Side-chain changes in a minibinder against a putative pre-16S rRNA nuclease

The target was a putative pre-16S rRNA nuclease from unclassified Elusimicrobiota.

Target sequence: MRILAIDYGEKRIGLAVSDPLGITAQPYATLQKDGTELNKLLDIIKEKEVTKIIIGLPINMNGTKGESAARVESFVEFLKTKITLEIEFVDERLSTKEVTDRLIEFDMSREKRRQNVDKLAATLILETYLNKNEIYRS

Starting binder sequence: NFPEKDFSPISKKLEKGIKKLQKLYDEVREIGESEDYDYEKMDDLEAQFYELMDVVVPILAKAAKSKNKIDRQFFRMFLILHRFFILAMILV

The predicted pose of the binder on its target:
């Protein structure tokens, strides 16, 4: 049983996977949004035997949905045409703010660091989800 | 702090895992303090992290369900350190 967490950005998709027992979150990959990302994602889902997907939904702090949330929702609707896995939205407001607060002090100047940030942000989303839901105890 | 005579086999293994993860955390911090980001070293630390998780996850599963209070305390300590390690990797 593996949970895949997706951080769906404008240019990149950050990925994290749980261990098979659903206890820890592990950074996995960053995909570029160059037209090949869906096929690569489907390959990862198959290879890792993913059984559930969680995806961050970037809601504005006032509780409204903007363009980023609409893009995530459109992506999920398209993904549902290709897979039958459970897909759960996770409210990013608290997790994204925590990550953003930590990153503000970080002077990023290289693309590789940006790619690492994406997969690590997905990891934090997944860790928060696993801890909140205590999946490893059921 | 726990007397070692109270350590179950689960707690002893988790203590070793915590020490290993703390070493990885310290090495990530050293990269962040360096002027040049060492991408190869960071990749190596991630590989060591995966290797550590493969070993420790089954032990964490046992500790989470243990009736031994010390086992559950080590479980929580590991998860706290795990979160700090992930955050350190983001901030570096």
């Amino acid at each position: 049983m593996r949970i895949l967490a997706i951080d769906y950005g404008e240019k990149r998709i950050g990925l994290a996977v749980s261990d098979p027992l659903g206890i820890t979150a592990q950074p996995y990959a960053t995909l570029q949004k160059d037209g090949t990302e869906l096929n690569k994602l489907l390959d990862i889902i198959k290879e890792k035997e993913v059984t559930k997907i969680i995806i961050g939904l970037p809601i504005n702090m006032n509780g409204t949905k903007g363009e980023s949330a609409a893009r995530v929702e459109s992506f999920v609707e398209f993904l549902k045409t290709k897979i039958t896995l459970e897909i759960e939205f996770v409210d990013e407001r608290l997790s994204t703010k925590e990550v953003t607060d930590r990153l503000i002090e970080f002077d990023m100047s290289r693309e590789k660091r940006r790619q690492n940030v994406d997969k690590l942000a997905a990891t934090l989303i997944l860790e928060t989800y696993l801890n909140k839901n205590e999946i490893y105890r059921s | 702090n726990f007397p070692e005579k109270d350590f179950s086999p689960i707690s002893k293994k988790l203590e070793k895992g915590i020490k290993k993860l703390q070493k990885l955390y310290d090495e990530v911090r050293e990269i962040g303090e360096s002027e040049d980001y060492d991408y190869e070293k960071m990749d190596d630390l991630e590989a060591q992290f995966y290797e550590l998780m493969d070993v420790v996850v089954p032990i964490l599963a046992k500790a989470a369900k243990s009736k031994n209070k010390i086992d559950r305390q080590f479980f929580r300590m590991f998860l706290i350190l795990h979160r700090f390690f992930i955050l350190a990797m983001i901030l570096v």

All structures and changes in binding described here were computed, not measured.

The first variant, Leu60Trp, ranked worse than the starting design. Leu60, in the binder's second helix, had rested against target Ile23. With tryptophan there, the binder could not be placed reliably on the target, so the new contacts were unknown. The indole may have been too bulky for the space.

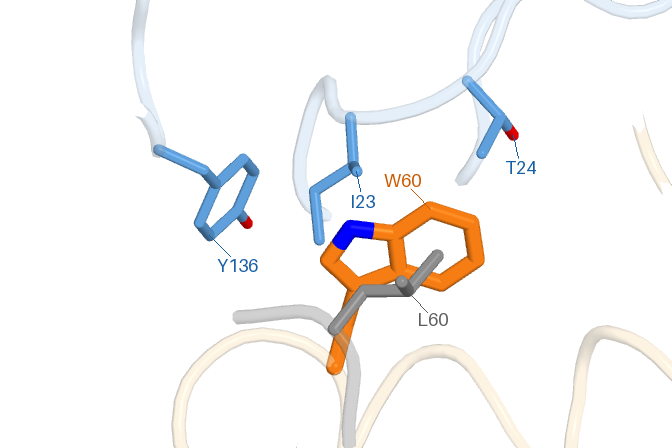
Leu60Trp near target Ile23, Thr24 and Tyr136, with the old side chain in gray, the new one in orange and target residues in blue. Each close-up shows one of several predicted models, with close polar atoms joined by dashes; the text follows the consensus of the predictions, so the two can differ.

Val57Arg, in the same helix, reduced predicted binding. The valine had lain against Asp19 and Leu21 in a target loop, and the variant gave no dependable model of the complex. Although an arginine might pair with an aspartate, a charged side chain was probably a poor replacement for nonpolar contact with that loop.

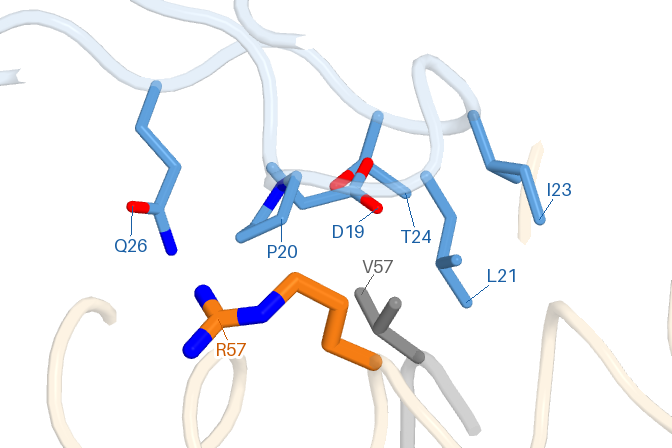
Val57Arg beside target Asp19, Pro20, Leu21 and Ile23.

The double mutation Phe49Ile/Leu79Val ranked worse than the start. Binder Phe49, in helix 2, had only grazed target Gln26 and Pro27, while binder Leu79, in helix 3, had lightly touched target Ile23, Thr24, Glu127 and Asn131. The variant's binding position was uncertain, and this comparison could not separate the two mutations.

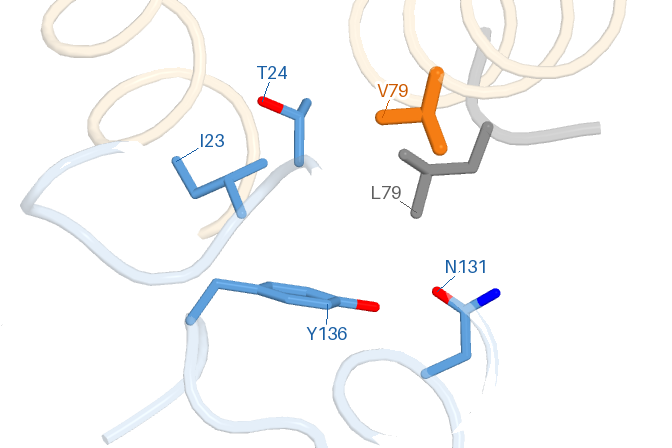
Leu79Val with target Ile23, Thr24, Asn131 and Tyr136.

With Ala61Met, predicted binding was weaker. This helix 2 alanine had been just within reach of target Leu21 and Ile23. No trustworthy arrangement emerged for the variant, possibly because the gap beside the target loop admitted a methyl group but little more.

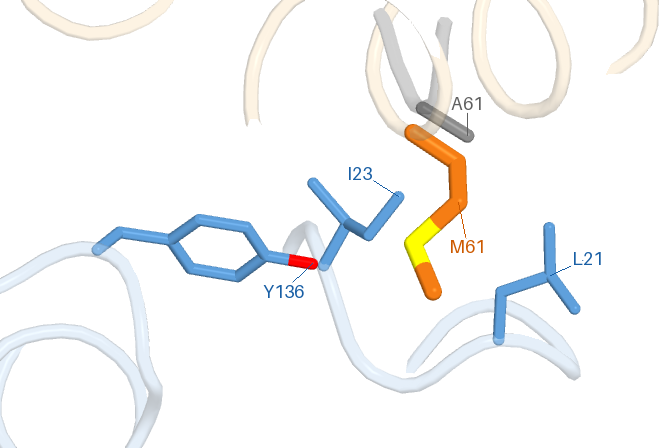
Ala61Met near target Leu21, Ile23 and Tyr136.

His82Tyr left predicted binding essentially unchanged and was not kept. From helix 3, the histidine had formed hydrogen bonds to the backbone of target Ala25 and to target Glu127. Tyrosine retained the first bond, lost the second and packed against target Thr24 and Ala25, while binder Ile86 gained contact with target Leu120. The added packing may have offset the missing bond.

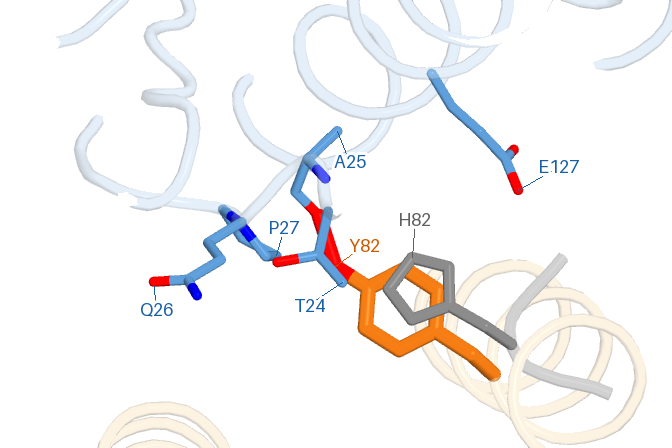
His82Tyr among target Thr24, Ala25, Pro27 and Glu127.

Leu79Ser/Arg83Tyr ranked below the starting design. In helix 3, Arg83 had made salt bridges to target Glu98 and Glu127, whereas Leu79 had met the target only lightly. The variant removed both a positive charge and a hydrophobic side chain, and its complex could not be modelled with confidence. Either mutation, or both, could have been responsible.

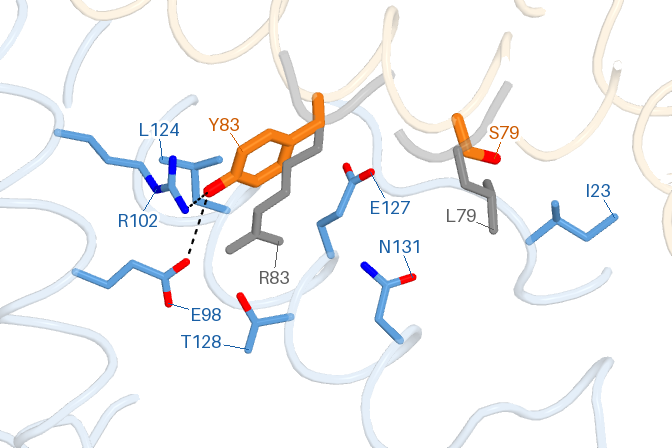
Leu79Ser/Arg83Tyr with target Ile23, Glu98, Arg102, Glu127 and Asn131.

Leu60Phe weakened predicted binding. The leucine had packed against target Ile23, but the variant had no reliable placement. Since both phenylalanine and tryptophan fared poorly, this site seemed to suit an aliphatic side chain better than a broad, rigid ring.

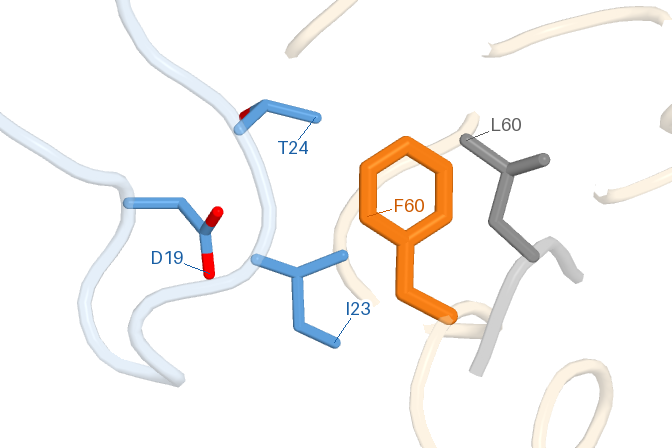
Leu60Phe beside target Asp19, Ile23 and Thr24.

Phe49Val/Val92Phe ranked about level with the start, which remained the running best. Binder position 49 lost its marginal contact with target Gln26 and Pro27. At the binder's C terminus, Val92 had brushed target Arg113, and Phe92 formed a backbone hydrogen bond to it, an interaction that needs no aromatic ring. The two effects were presumably small or cancelled each other.

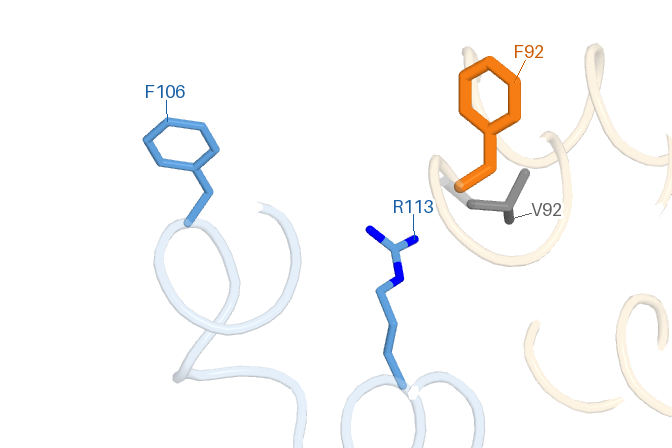
Val92Phe near target Phe106 and Arg113.

Ile90Leu improved predicted binding and became the running best. The isoleucine, near the end of helix 3, had contacted target Leu120. Leucine kept that partner and also reached target Thr100, Ile104 and Val117. The two side chains are isomers, but leucine branches one carbon farther from the backbone. That shape probably fitted this largely nonpolar patch better, and leucine's greater preference for helices may also have helped.

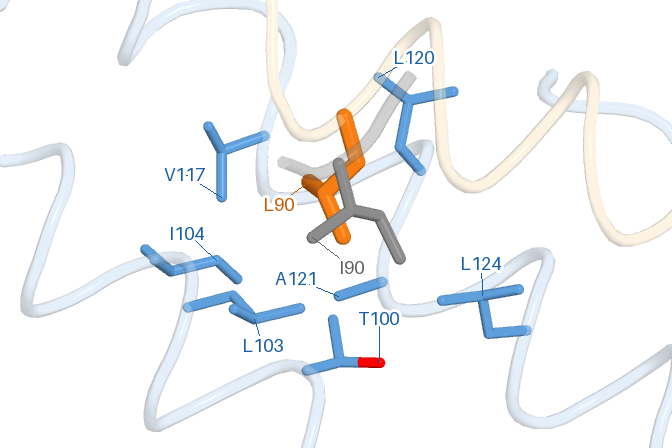
Ile90Leu among target Thr100, Ile104, Val117 and Leu120.

Added to the Leu90 design, Glu46Ala/Leu91Ile ranked worse. Binder Glu46, in helix 2, had formed a salt bridge with target Lys119, and binder Leu91, in helix 3, had rested on target Leu103. Neither replacement held a consistent contact. The binder shifted, gaining interactions through Leu87 and Leu90 but losing those of its Tyr50 with target Pro27 and its Met53 with target Gln26. The losses apparently outweighed the gains, although neither mutation could be singled out.

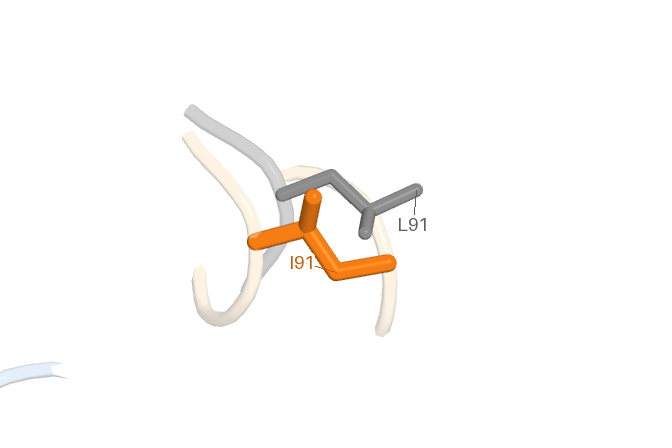
Leu91Ile, with the old binder laid onto the new pose and no target residue close enough to be drawn.

Leu79Val, made alone on the running best, reduced predicted binding. Leucine had skimmed target Ile23, Glu127 and Asn131, and valine reached only the latter two. Elsewhere, binder Tyr39 gained a hydrogen bond to target Arg110, and binder Asp43 a salt bridge to target Lys112, so the contacts did not readily explain the result. Both valine and the serine tried earlier favor helices less than leucine does, which might have unsettled helix 3.

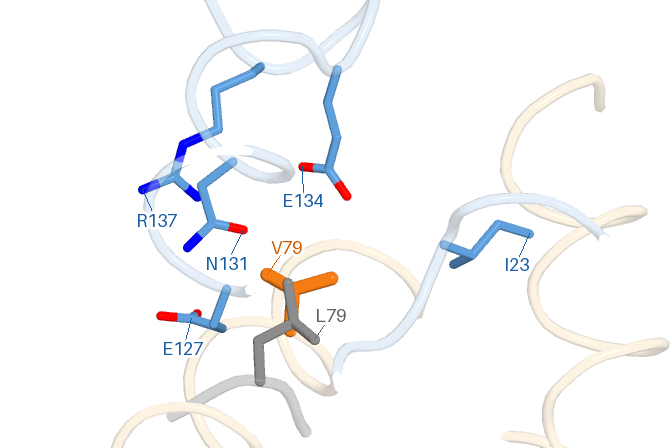
Leu79Val beside target Ile23, Glu127 and Asn131.

Predicted binding was stronger with Phe84Glu, which was carried forward alongside Leu90. The helix 3 phenylalanine had lacked a steady partner on the target, whereas glutamate formed a salt bridge with target Arg102. The binder also moved: its Arg83 gained a salt bridge to target Glu98, and its Leu87 settled against target Arg102 and Leu120. Helix 2 gave up some contacts, including the bridge from Glu46 to target Lys119. Placing a negative charge opposite the arginine was the likely benefit, though the repositioning may have contributed.

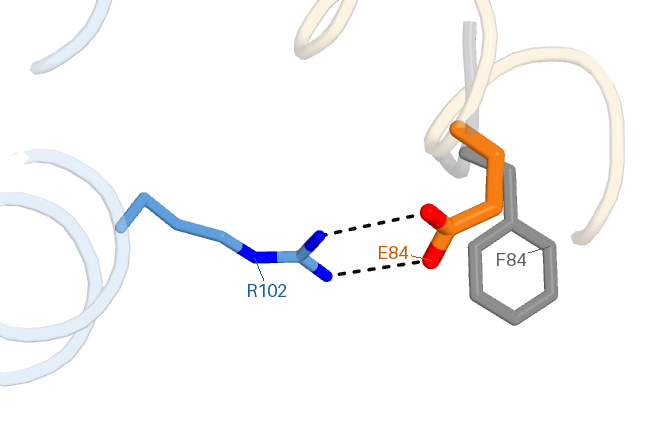
Phe84Glu with target Arg102.

Ala61Val ranked far worse than the new running best. Alanine had made only glancing contact with target Leu21 and Ile23, and the variant yielded no credible binding position. Together with the methionine result, this suggested that the position needed to stay small. A residue that makes little contact does not necessarily have room to grow.

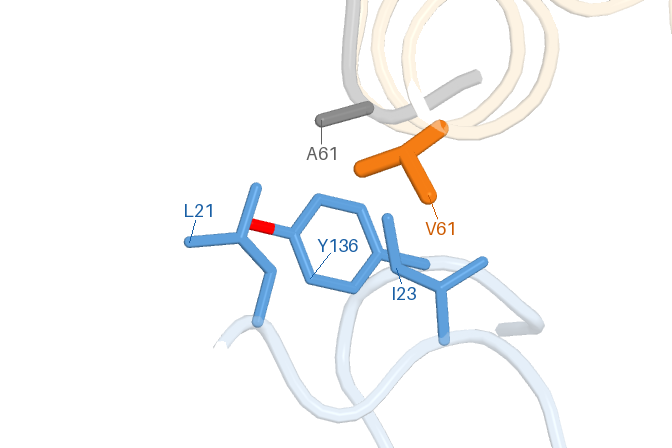
Ala61Val, with the variant laid onto the earlier design's pose, near target Leu21, Ile23 and Tyr136.

Val57Gly lowered predicted binding. Removing the side chain abolished its packing against target Asp19 and Leu21, and binder Leu60 also came away from target Ile23. New contacts from binder Phe75 and Leu79 to target Tyr136 evidently did not compensate. Glycine probably cost nonpolar surface and may also have loosened helix 2.

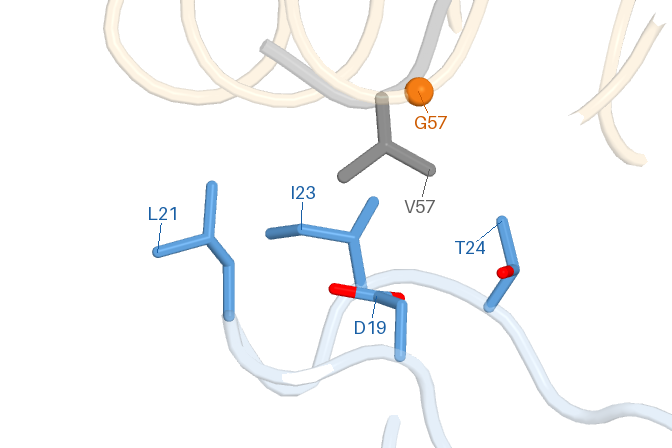
Val57Gly near target Asp19, Leu21, Ile23 and Thr24.

With Val57Lys, predicted binding was far weaker. Where valine had packed against target Asp19 and Leu21, lysine scarcely reached target Asp19 and Ile23 and formed no salt bridge. Binder Tyr50 lost its hydrogen bond to the backbone of target Pro27, and binder Met53 lost contact with target Thr24, although helices 1 and 3 gained some packing. As with arginine, a flexible, positively charged side chain seemed ill suited to this mostly nonpolar loop.

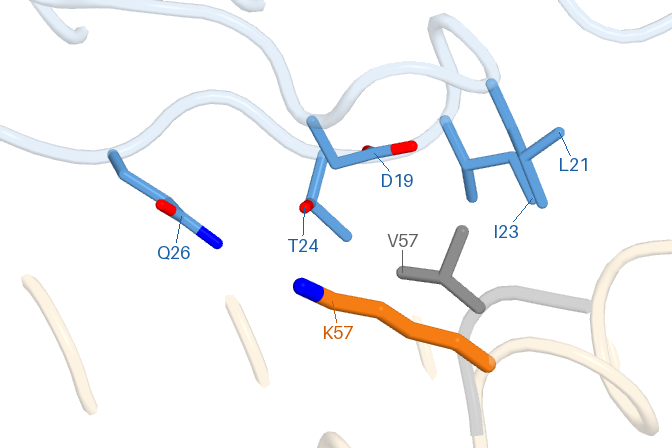
Val57Lys with target Asp19, Leu21, Ile23 and Thr24.

Leu87Ile ranked better and joined Glu84 and Leu90 in the running best. The helix 3 leucine had touched target Arg102 and Leu120; isoleucine kept the arginine but exchanged Leu120 for target Phe106. Binder Arg29, in helix 1, also came to rest on Phe106. Covering this aromatic ring plausibly outweighed several costs: binder Tyr39 left target Lys112, binder Tyr50 lost its bond to the target backbone, and binder Arg83 drew close to the like charge of target Arg102.

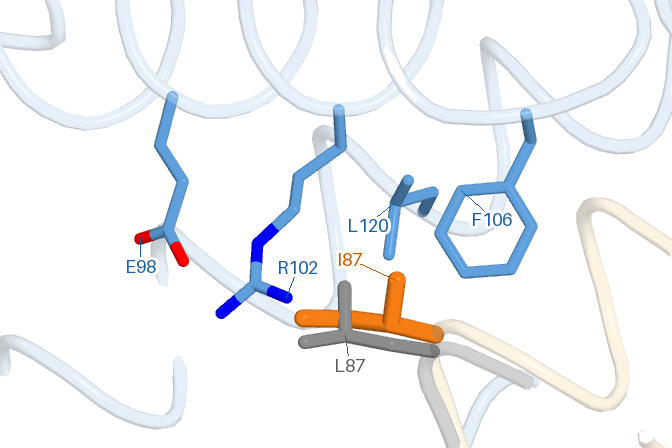
Leu87Ile among target Glu98, Arg102, Phe106 and Leu120.

Val57Tyr/Arg83His improved predicted binding, and both mutations were kept. Binder Tyr57 preserved the valine's contacts with target Asp19 and Leu21 and added target Pro20. Binder His83 replaced the arginine's salt bridges to target Glu98 and Glu127 with hydrogen bonds, still packed against Glu127, and ended the close approach of like charges at target Arg102. The hydrogen bond from binder Tyr50 to target Pro27 also returned. Broader coverage of the loop and reduced repulsion were both reasonable explanations, but neither mutation was tested alone.

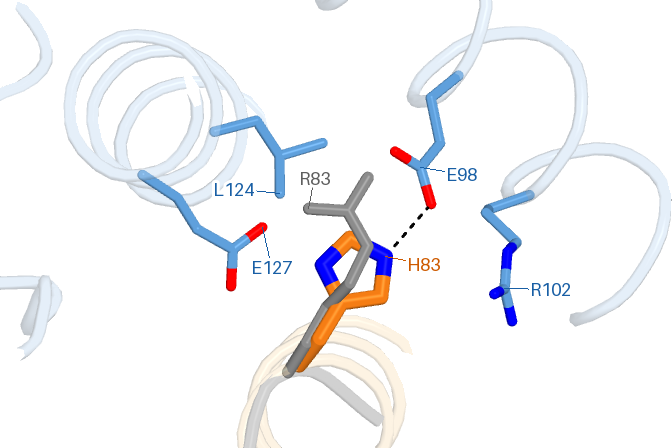
Arg83His with target Glu98, Arg102, Leu124 and Glu127.

Glu84Asp/Ala88Met made no appreciable difference to predicted binding and was not adopted. In helix 3, the shorter aspartate still formed the salt bridge to target Arg102, and methionine lay against target Phe106 as alanine had. Unless opposing effects cancelled, charge mattered more than length at position 84, and extra bulk added little at position 88.

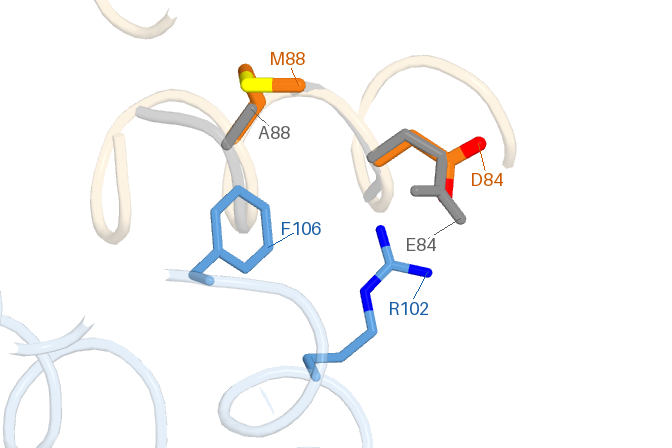
Glu84Asp/Ala88Met beside target Arg102 and Phe106.

The best design overall carried Val57Tyr/Arg83His/Phe84Glu/Leu87Ile/Ile90Leu. It ranked far better than the start, and its interface was predicted with confidence.

Final binder sequence: NFPEKDFSPISKKLEKGIKKLQKLYDEVREIGESEDYDYEKMDDLEAQFYELMDVVYPILAKAAKSKNKIDRQFFRMFLILHHEFIIAMLLV

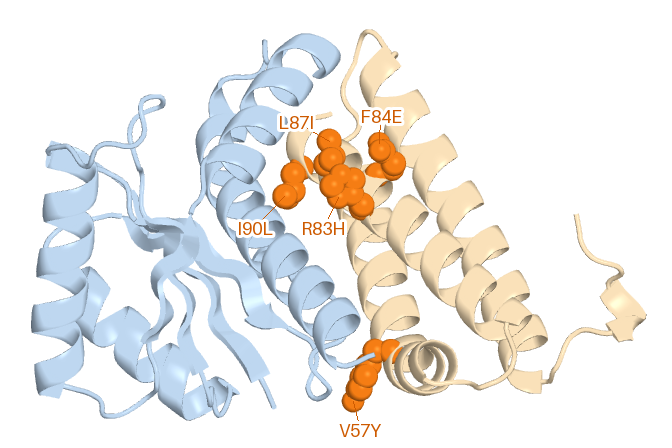
The whole final complex, with the target in pale blue, the binder in pale orange and the side chains that differ from the start as orange spheres.

The predictions favored a binder that covered two regions of this target. The first, from target Asp19 to Pro27, was met mainly by helix 2. Binder Tyr50 packed against target Gln26 and hydrogen-bonded to the backbone of Pro27, binder Met53 covered target Thr24, and binder Leu60, Ala61 and Phe75 gathered around target Ile23. The preferred side chains were leucine at position 60, alanine at 61, and an uncharged residue with ample nonpolar surface at 57, either valine or, in combination with His83, tyrosine.

The second region, on the target's helices, was met mainly by helix 3. Here the predictions favored an acidic residue at binder position 84 opposite target Arg102, isoleucine at 87 against target Arg102 and Phe106, and leucine at 90, which in the final model lay against target Pro27, Asn116, Lys119 and Leu120. Binder His83 supplied hydrogen bonds to target Glu98 and Glu127, while binder Ile86, Ala88, Leu91 and Val92 extended the nonpolar face.

The changes to avoid, according to these predictions, were aromatic rings at binder position 60, larger side chains at 61, positive charge or glycine at 57, and valine in place of Leu79. The combinations Leu79Ser/Arg83Tyr and Glu46Ala/Leu91Ile were also disfavored, though the share of each mutation remained unresolved.